Q: What surface of the target does this binder cover?

A: A helical face of a DksA/TraR C4-type zinc finger protein from Sphingopyxis. Two stretches of helix contribute, mixing charged side chains with aliphatic ones. All the structures and outcomes here are computed predictions, with no binding measurements behind them.

Q: Here is the target: MHNLSEIRAGLVARLDRLAAQVERLESQQRVPLDDDSGEQAIEREDDETIDAQQSAAAAEMKAVRLAIARLDAGHYGLCTACGIPIDAARLEAVPHAAHCIECEREFGGG

And here is the starting antibody Fv: VH: EVQLVESGGGLVQPGGSLRLSCAASGFTVSNDYMHWVRKAPGKGLEWVARILLRVDSTRYADSVKGRFTISADTSKNTAYLQMNSLRAEDTAVYYCSREAISRFPALDYWGQGTLVTVSS VL: DIQMTQSPSSLSASVGDRVTITCRASQDINDDLAWYQEKPGKAPKLLIYSDSILESGVPSRFSGSRSGTDFTLTISSLQPEDFATYYCQQDYVTRFTFGQGTKVEIK

In silico complex, binder last:
């Protein structure tokens, strides 16, 4: 298992990558919509996809920030719902996981 | 203990420039988001800009984009707002504020503000 | 762009009254909303984040709630120090937007 300093640096790096992704998506939405209804329909479909991507990135950023908070409070790696340690393989794959696999099925998706 | 102290406000003519400073203590400015928020006379709070220095991420309100530049200097633990092409509607008290990445997103610490007056 | 419509713009109340203030977001912002208190000549103060979580040191008479895109700040029993202007602020995605503010005045 990585030490807490290395885990924290990894979480911050993931947060930074997500922030950059959100910046790119936001710049794509700033293009004014054309008055042509056909072109507006095409641009609206792109906007809906960009909105979903922004929403997903924002949700992950929030989860990463909360994982950093748990780490700084000395509670990293404990399920926030039941208090048991989260499996190491799960934390390796999803460093910002807040729940053990059993609680995750009850409280959230992803 | 986190503290933020703004300085650099004053009276300036339209079209002029000012640079505001936000000296931070109790945390490192490069590790968190730094924000500028302003309150014009008789009006509400308006978010102006933010920076995360670690990835050179900056954002600006549309009302100031192209005229204002947010920056930070880790060696002085200070954030800055360079304000160019100032207009009368930029008259406000300017606050700096912190958004800690180790907390849920919110502006948890604020300075006491510095007054910028843009008048002929 | 996400617009935050705050209402009312002002209200008059007496000490002990229950006060409610509403913000409506122009789109779904999940729970990404904070409430701030501002008094004349003083910096704003964070009261509530994540739509309903009290900041440390904030009295329990303050509470926040959400129904869809409508967010409510409630002061259960107004105290003399609660006469101030209150702002909601969304932090969803890349845009930071304050509501117009609600001034709570003494009746």
């Amino acid at each position: 298992m990585h030490n807490l300093s290395e885990i924290r640096a990894g979480l911050v790096a993931r947060l930074d990558r997500l922030a950059a992704q959100v910046e790119r998506l936001e710049s794509q939405q700033r293009v004014p919509l054309d008055d042509d209804s056909g072109e507006q329909a095409i641009e609206r479909e792109d906007d809906e996809t960009i909105d979903a991507q922004q929403s997903a990135a924002a949700a992950e950023m929030k989860a990463v920030r909360l994982a950093i908070a748990r780490l700084d409070a000395g509670h990293y790696g404990l399920c926030t719902a039941c208090g048991i340690p989260i499996d190491a393989a799960r934390l390796e794959a999803v460093p910002h996981a807040a729940h053990c696999i059993e609680c995750e099925r009850e409280f959230g998706g992803g | 203990e986190v503290q933020l102290v703004e300085s650099g406000g004053g009276l300036v003519q339209p079209g002029g420039s000012l640079r505001l400073s936000c000296a931070a203590s109790g945390f490192t400015v490069s590790n968190d988001y730094m924000h500028w928020v302003r309150k014009a006379p008789g009006k509400g709070l308006e978010w102006v800009a933010r920076i995360l220095l670690r990835v050179d991420s900056t954002r600006y309100a549309d009302s100031v984009k192209g005229r204002f530049t947010i920056s930070a200097d880790t060696s002085k633990n200070t954030a800055y707002l360079q304000m160019n092409s100032l207009r009368a509607e930029d008259t406000a008290v300017y606050y700096c504020s912190r958004e800690a990445i180790s907390r849920f997103p919110a502006l948890d610490y604020w300075g006491q503000g510095t007054l910028v007056t843009v008048s002929s | 762009d996400i617009q935050m419509t705050q209402s009312p713009s002002s209200l008059s109340a007496s000490v002990g009254d229950r006060v409610t203030i509403t913000c409506r977001a122009s789109q779904d912002i999940n729970d990404d909303l904070a409430w701030y208190q501002e008094k004349p000549g003083k910096a704003p103060k964070l009261l509530i984040y994540s739509d309903s979580i009290l900041e440390s040191g904030v009295p329990s008479r303050f509470s926040g709630s959400r129904s869809g895109t409508d967010f409510t700040l409630t002061i259960s029993s107004l105290q003399p120090e609660d006469f101030a202007t209150y702002y909601c602020q969304q932090d969803y995605v890349t845009r930071f937007t304050f509501g117009q503010g609600t001034k709570v005045e003494i009746k």

How do they meet?

A: I number each chain sequentially, without an antibody numbering scheme, and residues with no VH or VL label belong to the target. VH CDR-H2 lies along Val12, Asp16, Glu23 and Glu26, while CDR-H3 reaches Leu15, Lys62, Arg65 and Leu66. VL meets Glu26, Gln54, Ser55 and Lys62. Each mutant is built on and compared with the parent, the best design so far.

Q: For VH I101E, which way does binding change?

A: Sharply downward, in the prediction. VH Ile101 in CDR-H3 rests against Leu15, and with glutamate the model cannot place the binder confidently. Pressing a charge against a hydrocarbon side chain is probably too costly.

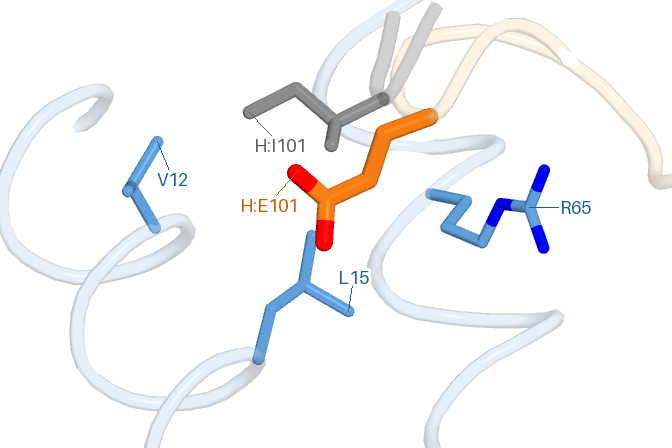
VH I101E near Val12, Leu15 and Arg65, with the old side chain gray, the new one orange and target residues blue. Here and below, any dashes link polar atoms that lie close in one sampled model; some don't hold up in repeat predictions, and the text doesn't count them.

Q: Should VL T94N count as a gain-of-binding mutant?

A: No, it is predicted to be neutral, and the parent stays. VL Thr94 in CDR-L3 hydrogen-bonds to Glu26, whereas asparagine only grazes Met61. Contacts elsewhere with Val12, Gln54 and Ser55 also lapse, so none of these seems essential here.

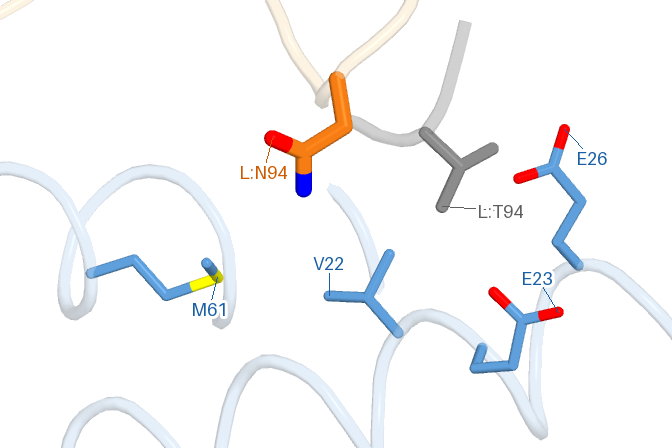
VL T94N with Val22, Glu23, Glu26 and Met61.

Q: Does binding survive VH V55R intact?

A: No, predicted binding weakens greatly. VH Val55 in CDR-H2 sits against Asp16. Arginine might seem a natural partner for that acid, yet no reliable pose emerges. The spot may suit a compact, uncharged side chain, though the contacts cannot establish that.

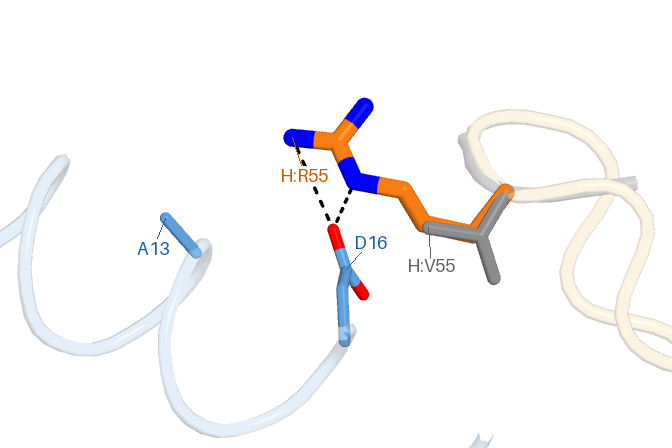
VH V55R beside Ala13 and Asp16.

Q: In which direction does VH F104K shift affinity?

A: Downward; predicted affinity drops. VH Phe104 in CDR-H3 lies against Lys62 and Leu66, and the lysine mutant has no dependable placement. It plausibly gives up hydrophobic contact while bringing a positive charge close to Lys62.

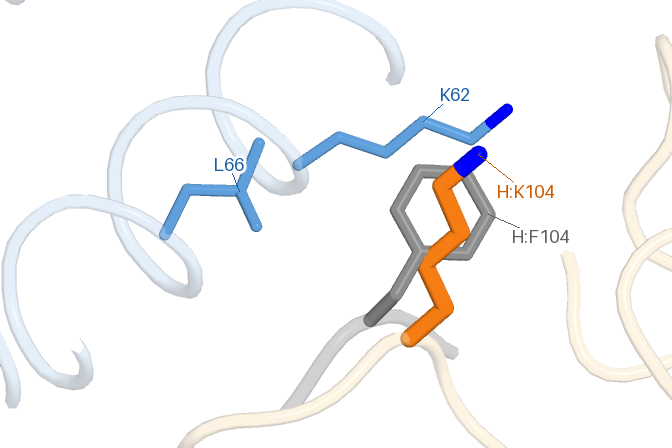
VH F104K beside Lys62 and Leu66.

Q: Do VH V55A, R59Y, F104E and P105W together push affinity up or down?

A: Far down, by the prediction. In the parent, VH Val55 touches Asp16, VH Arg59 forms a salt bridge with Glu26, VH Phe104 covers Lys62 and Leu66, and VH Pro105 leans on Arg65. The mutant's position is uncertain, and with both loops altered, no single edit can be blamed.

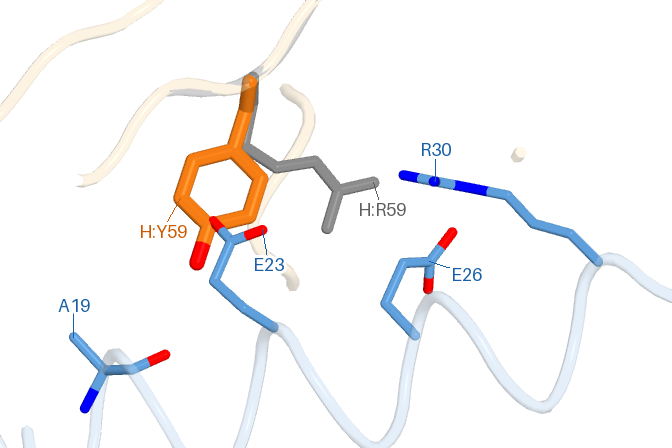
VH R59Y with Ala19, Glu23, Glu26 and Arg30, the mutant superimposed on the parent's pose.

Q: Does VL R95F make the binder stick better?

A: No, modelled binding stays roughly where it was. VL Arg95 in CDR-L3 pairs with Glu26, while phenylalanine finds no lasting partner, and the VL contacts with Gln54 and Ser55 slip too. The salt bridge seems dispensable, perhaps because VH Arg59 also pairs with Glu26. The parent is kept.

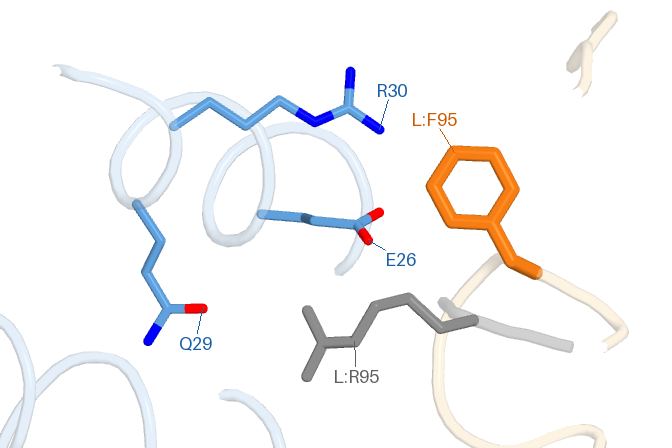
VL R95F with Glu26, Gln29 and Arg30.

Q: What is the direction of change for VH V55K, S57M, A100W and P105W combined?

A: Predicted binding deteriorates badly. The parent has VH Val55 against Asp16, VH Ser57 hydrogen-bonded to Glu23, and both the VH Ala100 backbone and VH Pro105 engaging Arg65. The mutant yields no trustworthy complex. Two tryptophans could crowd Arg65, but the other edits may matter as much.

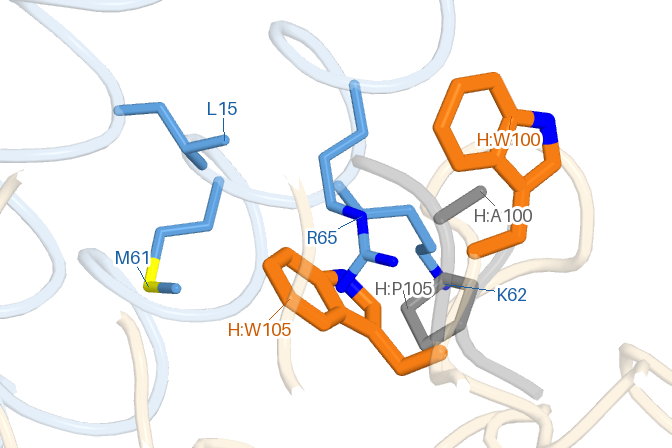
VH P105W and A100W with Leu15, Met61, Lys62 and Arg65, the mutant laid over the parent's pose.

Q: Is VH R103Y a gain-of-binding mutant?

A: Yes, it is predicted to gain binding, and it becomes the parent. VH Arg103 in CDR-H3 has a backbone hydrogen bond to Arg65. Tyrosine keeps that, adds a bond between the two backbones and settles against Ala69.

The pose also shifts. VL Tyr92 trades its Ser55 hydrogen bond for contact with Gln54, VL Val93 moves from Gln54 to Glu26, and VH Arg59 stops leaning on Glu26. The benefit may come from this repositioning as much as from the ring.

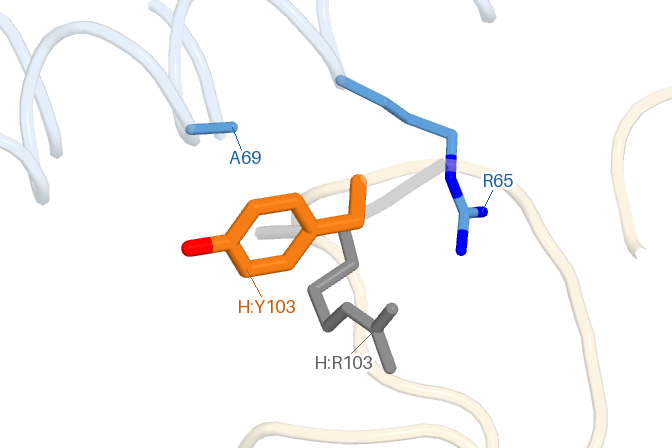
VH R103Y with Arg65 and Ala69.

Q: Does binding survive VH S102N and F104I with VL D32P and Y92I?

A: No, it is expected to weaken severely. In the parent, VH Ser102 nestles against Ile68 and Ala69, VH Phe104 meets Lys62 and Leu66, VL Asp32 pairs with Lys62, and VL Tyr92 touches Gln54. No convincing pose remains. Disturbing two partners of Lys62 is one possible cause, but nothing isolates it.

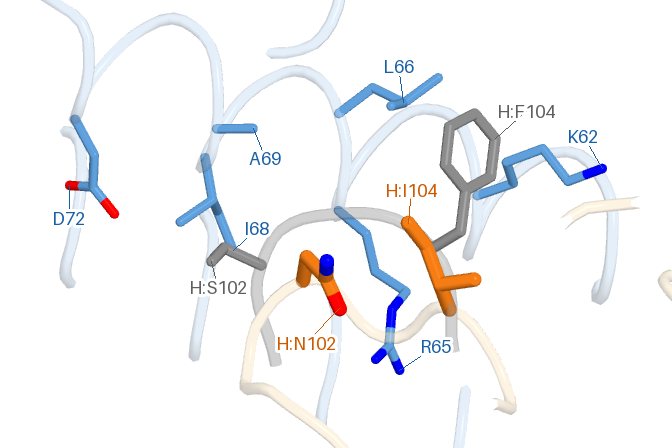
VH S102N and F104I with Lys62, Arg65, Leu66, Ile68, Ala69 and Asp72, the mutant overlaid on the parent's pose.

Q: Which way does VH R54E move affinity?

A: Upward; predicted affinity rises, and this is the new parent. VH Arg54 in CDR-H2 touches Val12 and forms a salt bridge with Asp16. Glutamate keeps the Val12 contact and pairs with Arg8 instead, while VL Gln27 gains a hydrogen bond to Gln54. This helix offers both charges, and Arg8 appears to be the better partner from this position.

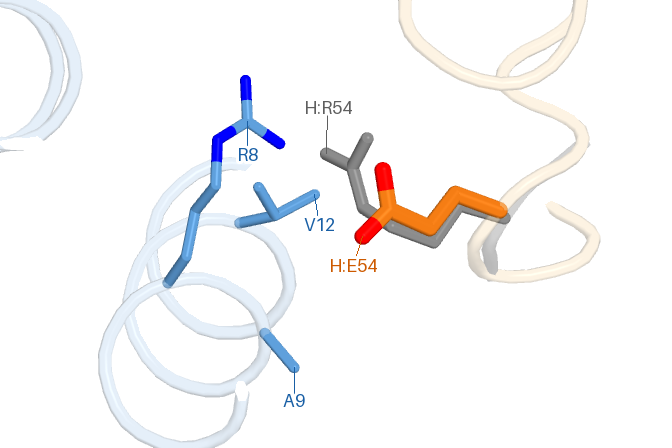
VH R54E with Arg8, Ala9 and Val12, the earlier binder laid onto the new pose.

Q: Do VH E54D and S102G with VL T94S and R95G push affinity up or down?

A: Steeply down, according to the model. VH Asp54 holds neither Arg8 nor Val12, probably because it is a carbon shorter than glutamate. VH Gly102 only brushes Ile68 and Ala69, where serine fits closely, and VH Tyr103 loses its backbone-to-backbone bond with Arg65. VL Gly95 gives up the arginine's salt bridge, which in this parent is with Glu23.

VL Ser94 does gain a hydrogen bond to Glu23, among a few new contacts, but these fail to compensate. The loss cannot be assigned to one edit.

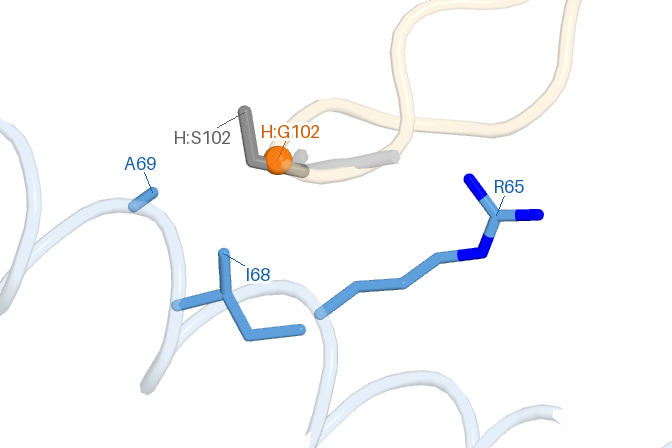
VH S102G with Arg65, Ile68 and Ala69.

Q: Does VL Y92F make the binder stick better?

A: No, predicted binding is about the same, so the parent stands. VL Tyr92 in CDR-L3 lies against Val22, Gln54 and Ala58 and hydrogen-bonds to Gln54. Phenylalanine keeps all three neighbors without that bond, which suggests the hydroxyl contributes little.

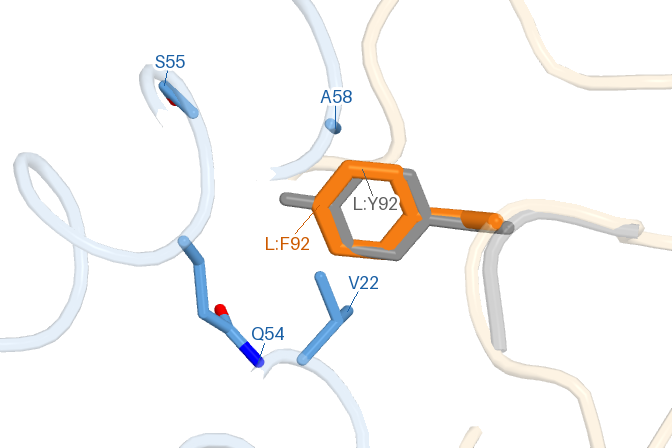
VL Y92F with Val22, Gln54, Ser55 and Ala58.

Q: For VH S57N, what is the direction of any change?

A: Downward; modelled binding deteriorates. VH Ser57 in CDR-H2 now hydrogen-bonds to Asp16. Asparagine keeps the bond and presses closer, but VH Arg50 loses its salt bridge with Asp16, VH Val55 leaves Ala13, and VL Arg95 loses its bridge with Glu23. The larger side chain may be nudging its neighbors out of place.

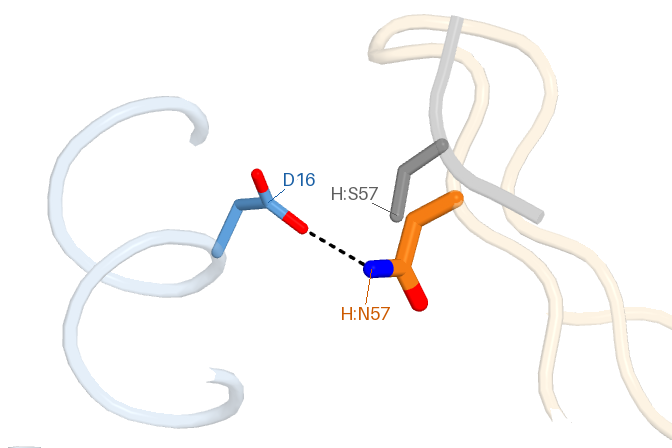
VH S57N beside Asp16.

Q: Should VH S102T and Y103R with VL Y92F and T94S count as a gain of binding?

A: Yes, the set gains predicted binding and becomes the parent. VH Thr102 keeps serine's contacts with Ile68 and Ala69. VH Arg103, the starting residue again, retains a backbone hydrogen bond to Arg65 but gives up tyrosine's Ala69 contact and backbone-to-backbone bond. VL Phe92 loses the Gln54 hydrogen bond and adds contact with Ser55. VL Ser94 fits against Glu23, where threonine merely skims Ala19.

Elsewhere, VH Val55 gains Val12, VH Arg59 gains Glu23 and VH Phe104 gains Lys62 as close contacts.

Q: Which edit deserves the credit?

A: None can be singled out, though VL Y92F alone is predicted to be neutral. This mutant also drops the same three contacts as VH S57N, so their loss alone does not explain that decline.

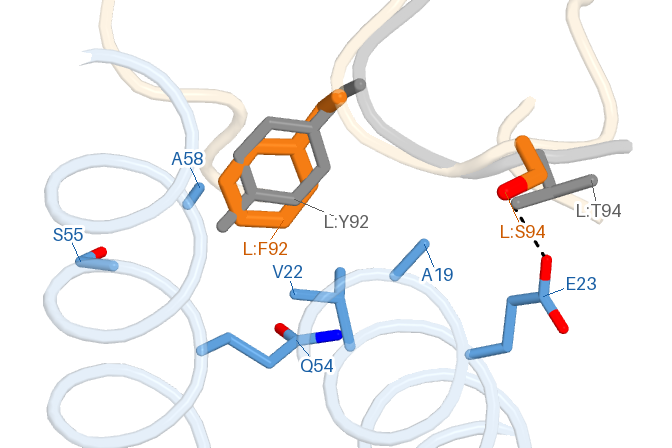
VL Y92F and T94S with Ala19, Val22, Glu23, Gln54, Ser55 and Ala58.

Q: Does binding survive VH Y33W, R50T and V55Y with VL D32K?

A: No, it weakens drastically in the prediction, leaving no credible pose. VH Tyr33 and VH Arg50 hardly reach the target in the parent, but VH Val55 fits against Val12 and Asp16, and VL Asp32 pairs with Lys62. Crowding by the new tyrosine and repulsion between lysines are both plausible, and cannot be separated here.

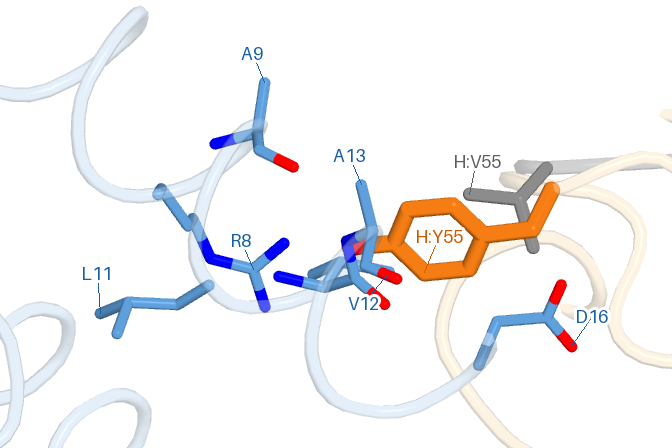
VH V55Y with Arg8, Val12, Ala13 and Asp16, the mutant superimposed on the parent's pose.

Q: In which direction does VH V55I shift affinity?

A: Neither; predicted affinity is essentially unchanged, and the parent is retained. Isoleucine touches Val12 and Asp16 just as valine does. The site seems to accept one more carbon on a branched hydrophobic side chain without rewarding it.

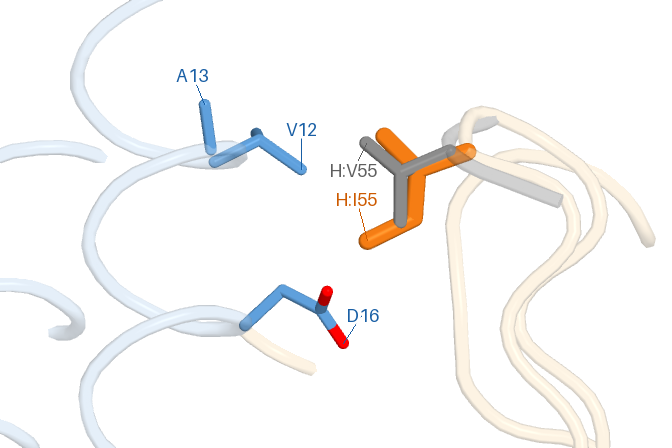
VH V55I with Val12, Ala13 and Asp16.

Q: Does VH F104L push affinity up or down?

A: Neither, the prediction suggests, so the parent stays. Leucine takes over phenylalanine's contacts with Lys62 and Leu66. Set beside the lysine mutant, this implies that hydrophobic bulk matters more than aromaticity.

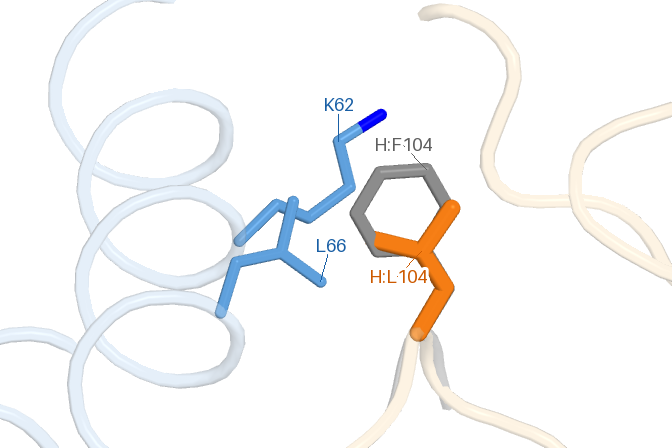
VH F104L with Lys62 and Leu66.

Q: Which design is best overall?

A: The one carrying VH R54E and S102T with VL Y92F and T94S, with VH Arg103 restored. It is predicted to bind far better than the start, with a confidently modelled interface.

Its sequence is: VH: EVQLVESGGGLVQPGGSLRLSCAASGFTVSNDYMHWVRKAPGKGLEWVARILLEVDSTRYADSVKGRFTISADTSKNTAYLQMNSLRAEDTAVYYCSREAITRFPALDYWGQGTLVTVSS VL: DIQMTQSPSSLSASVGDRVTITCRASQDINDDLAWYQEKPGKAPKLLIYSDSILESGVPSRFSGSRSGTDFTLTISSLQPEDFATYYCQQDFVSRFTFGQGTKVEIK

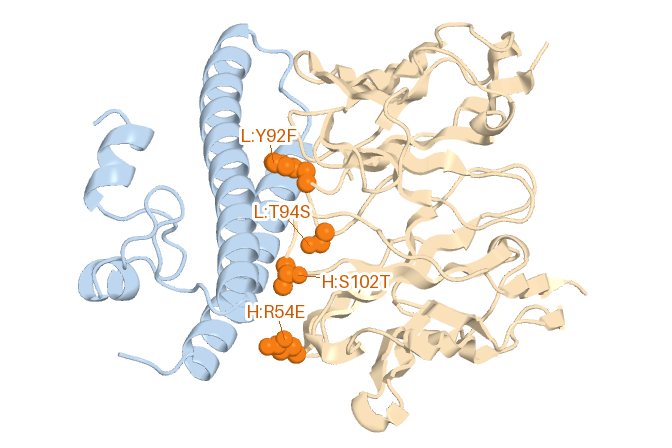
The final complex, with the target pale blue, the binder pale orange and side chains that differ from the start as orange spheres.

Q: What does this target want from a binder?

A: The predictions favor a hydrophobic CDR-H3 center: VH Ile101 against Val12, Leu15 and Ile68, and phenylalanine or leucine at VH 104 against Lys62 and Leu66. Small VH Thr102 fits by Ile68 and Ala69. Arg65 is held by VH Glu99, VH Pro105 and the backbone at VH 100 and 103, where arginine or tyrosine can serve, depending on context.

In CDR-H2 they favor glutamate at VH 54 to reach Arg8, valine or isoleucine at VH 55, and serine at VH 57 beside Asp16, with VH Arg59 pairing with Glu23. On VL, the preferred design keeps Asp31 and Asp32 by Lys62 and an aromatic ring at position 92 against Val22, Gln54 and Ala58. VL 94 and 95 appear more forgiving.

The things to avoid, on these predictions, are glutamate at VH 101, lysine at VH 104, arginine at VH 55 and asparagine at VH 57, along with changing the size or charge of several contact residues drastically at once.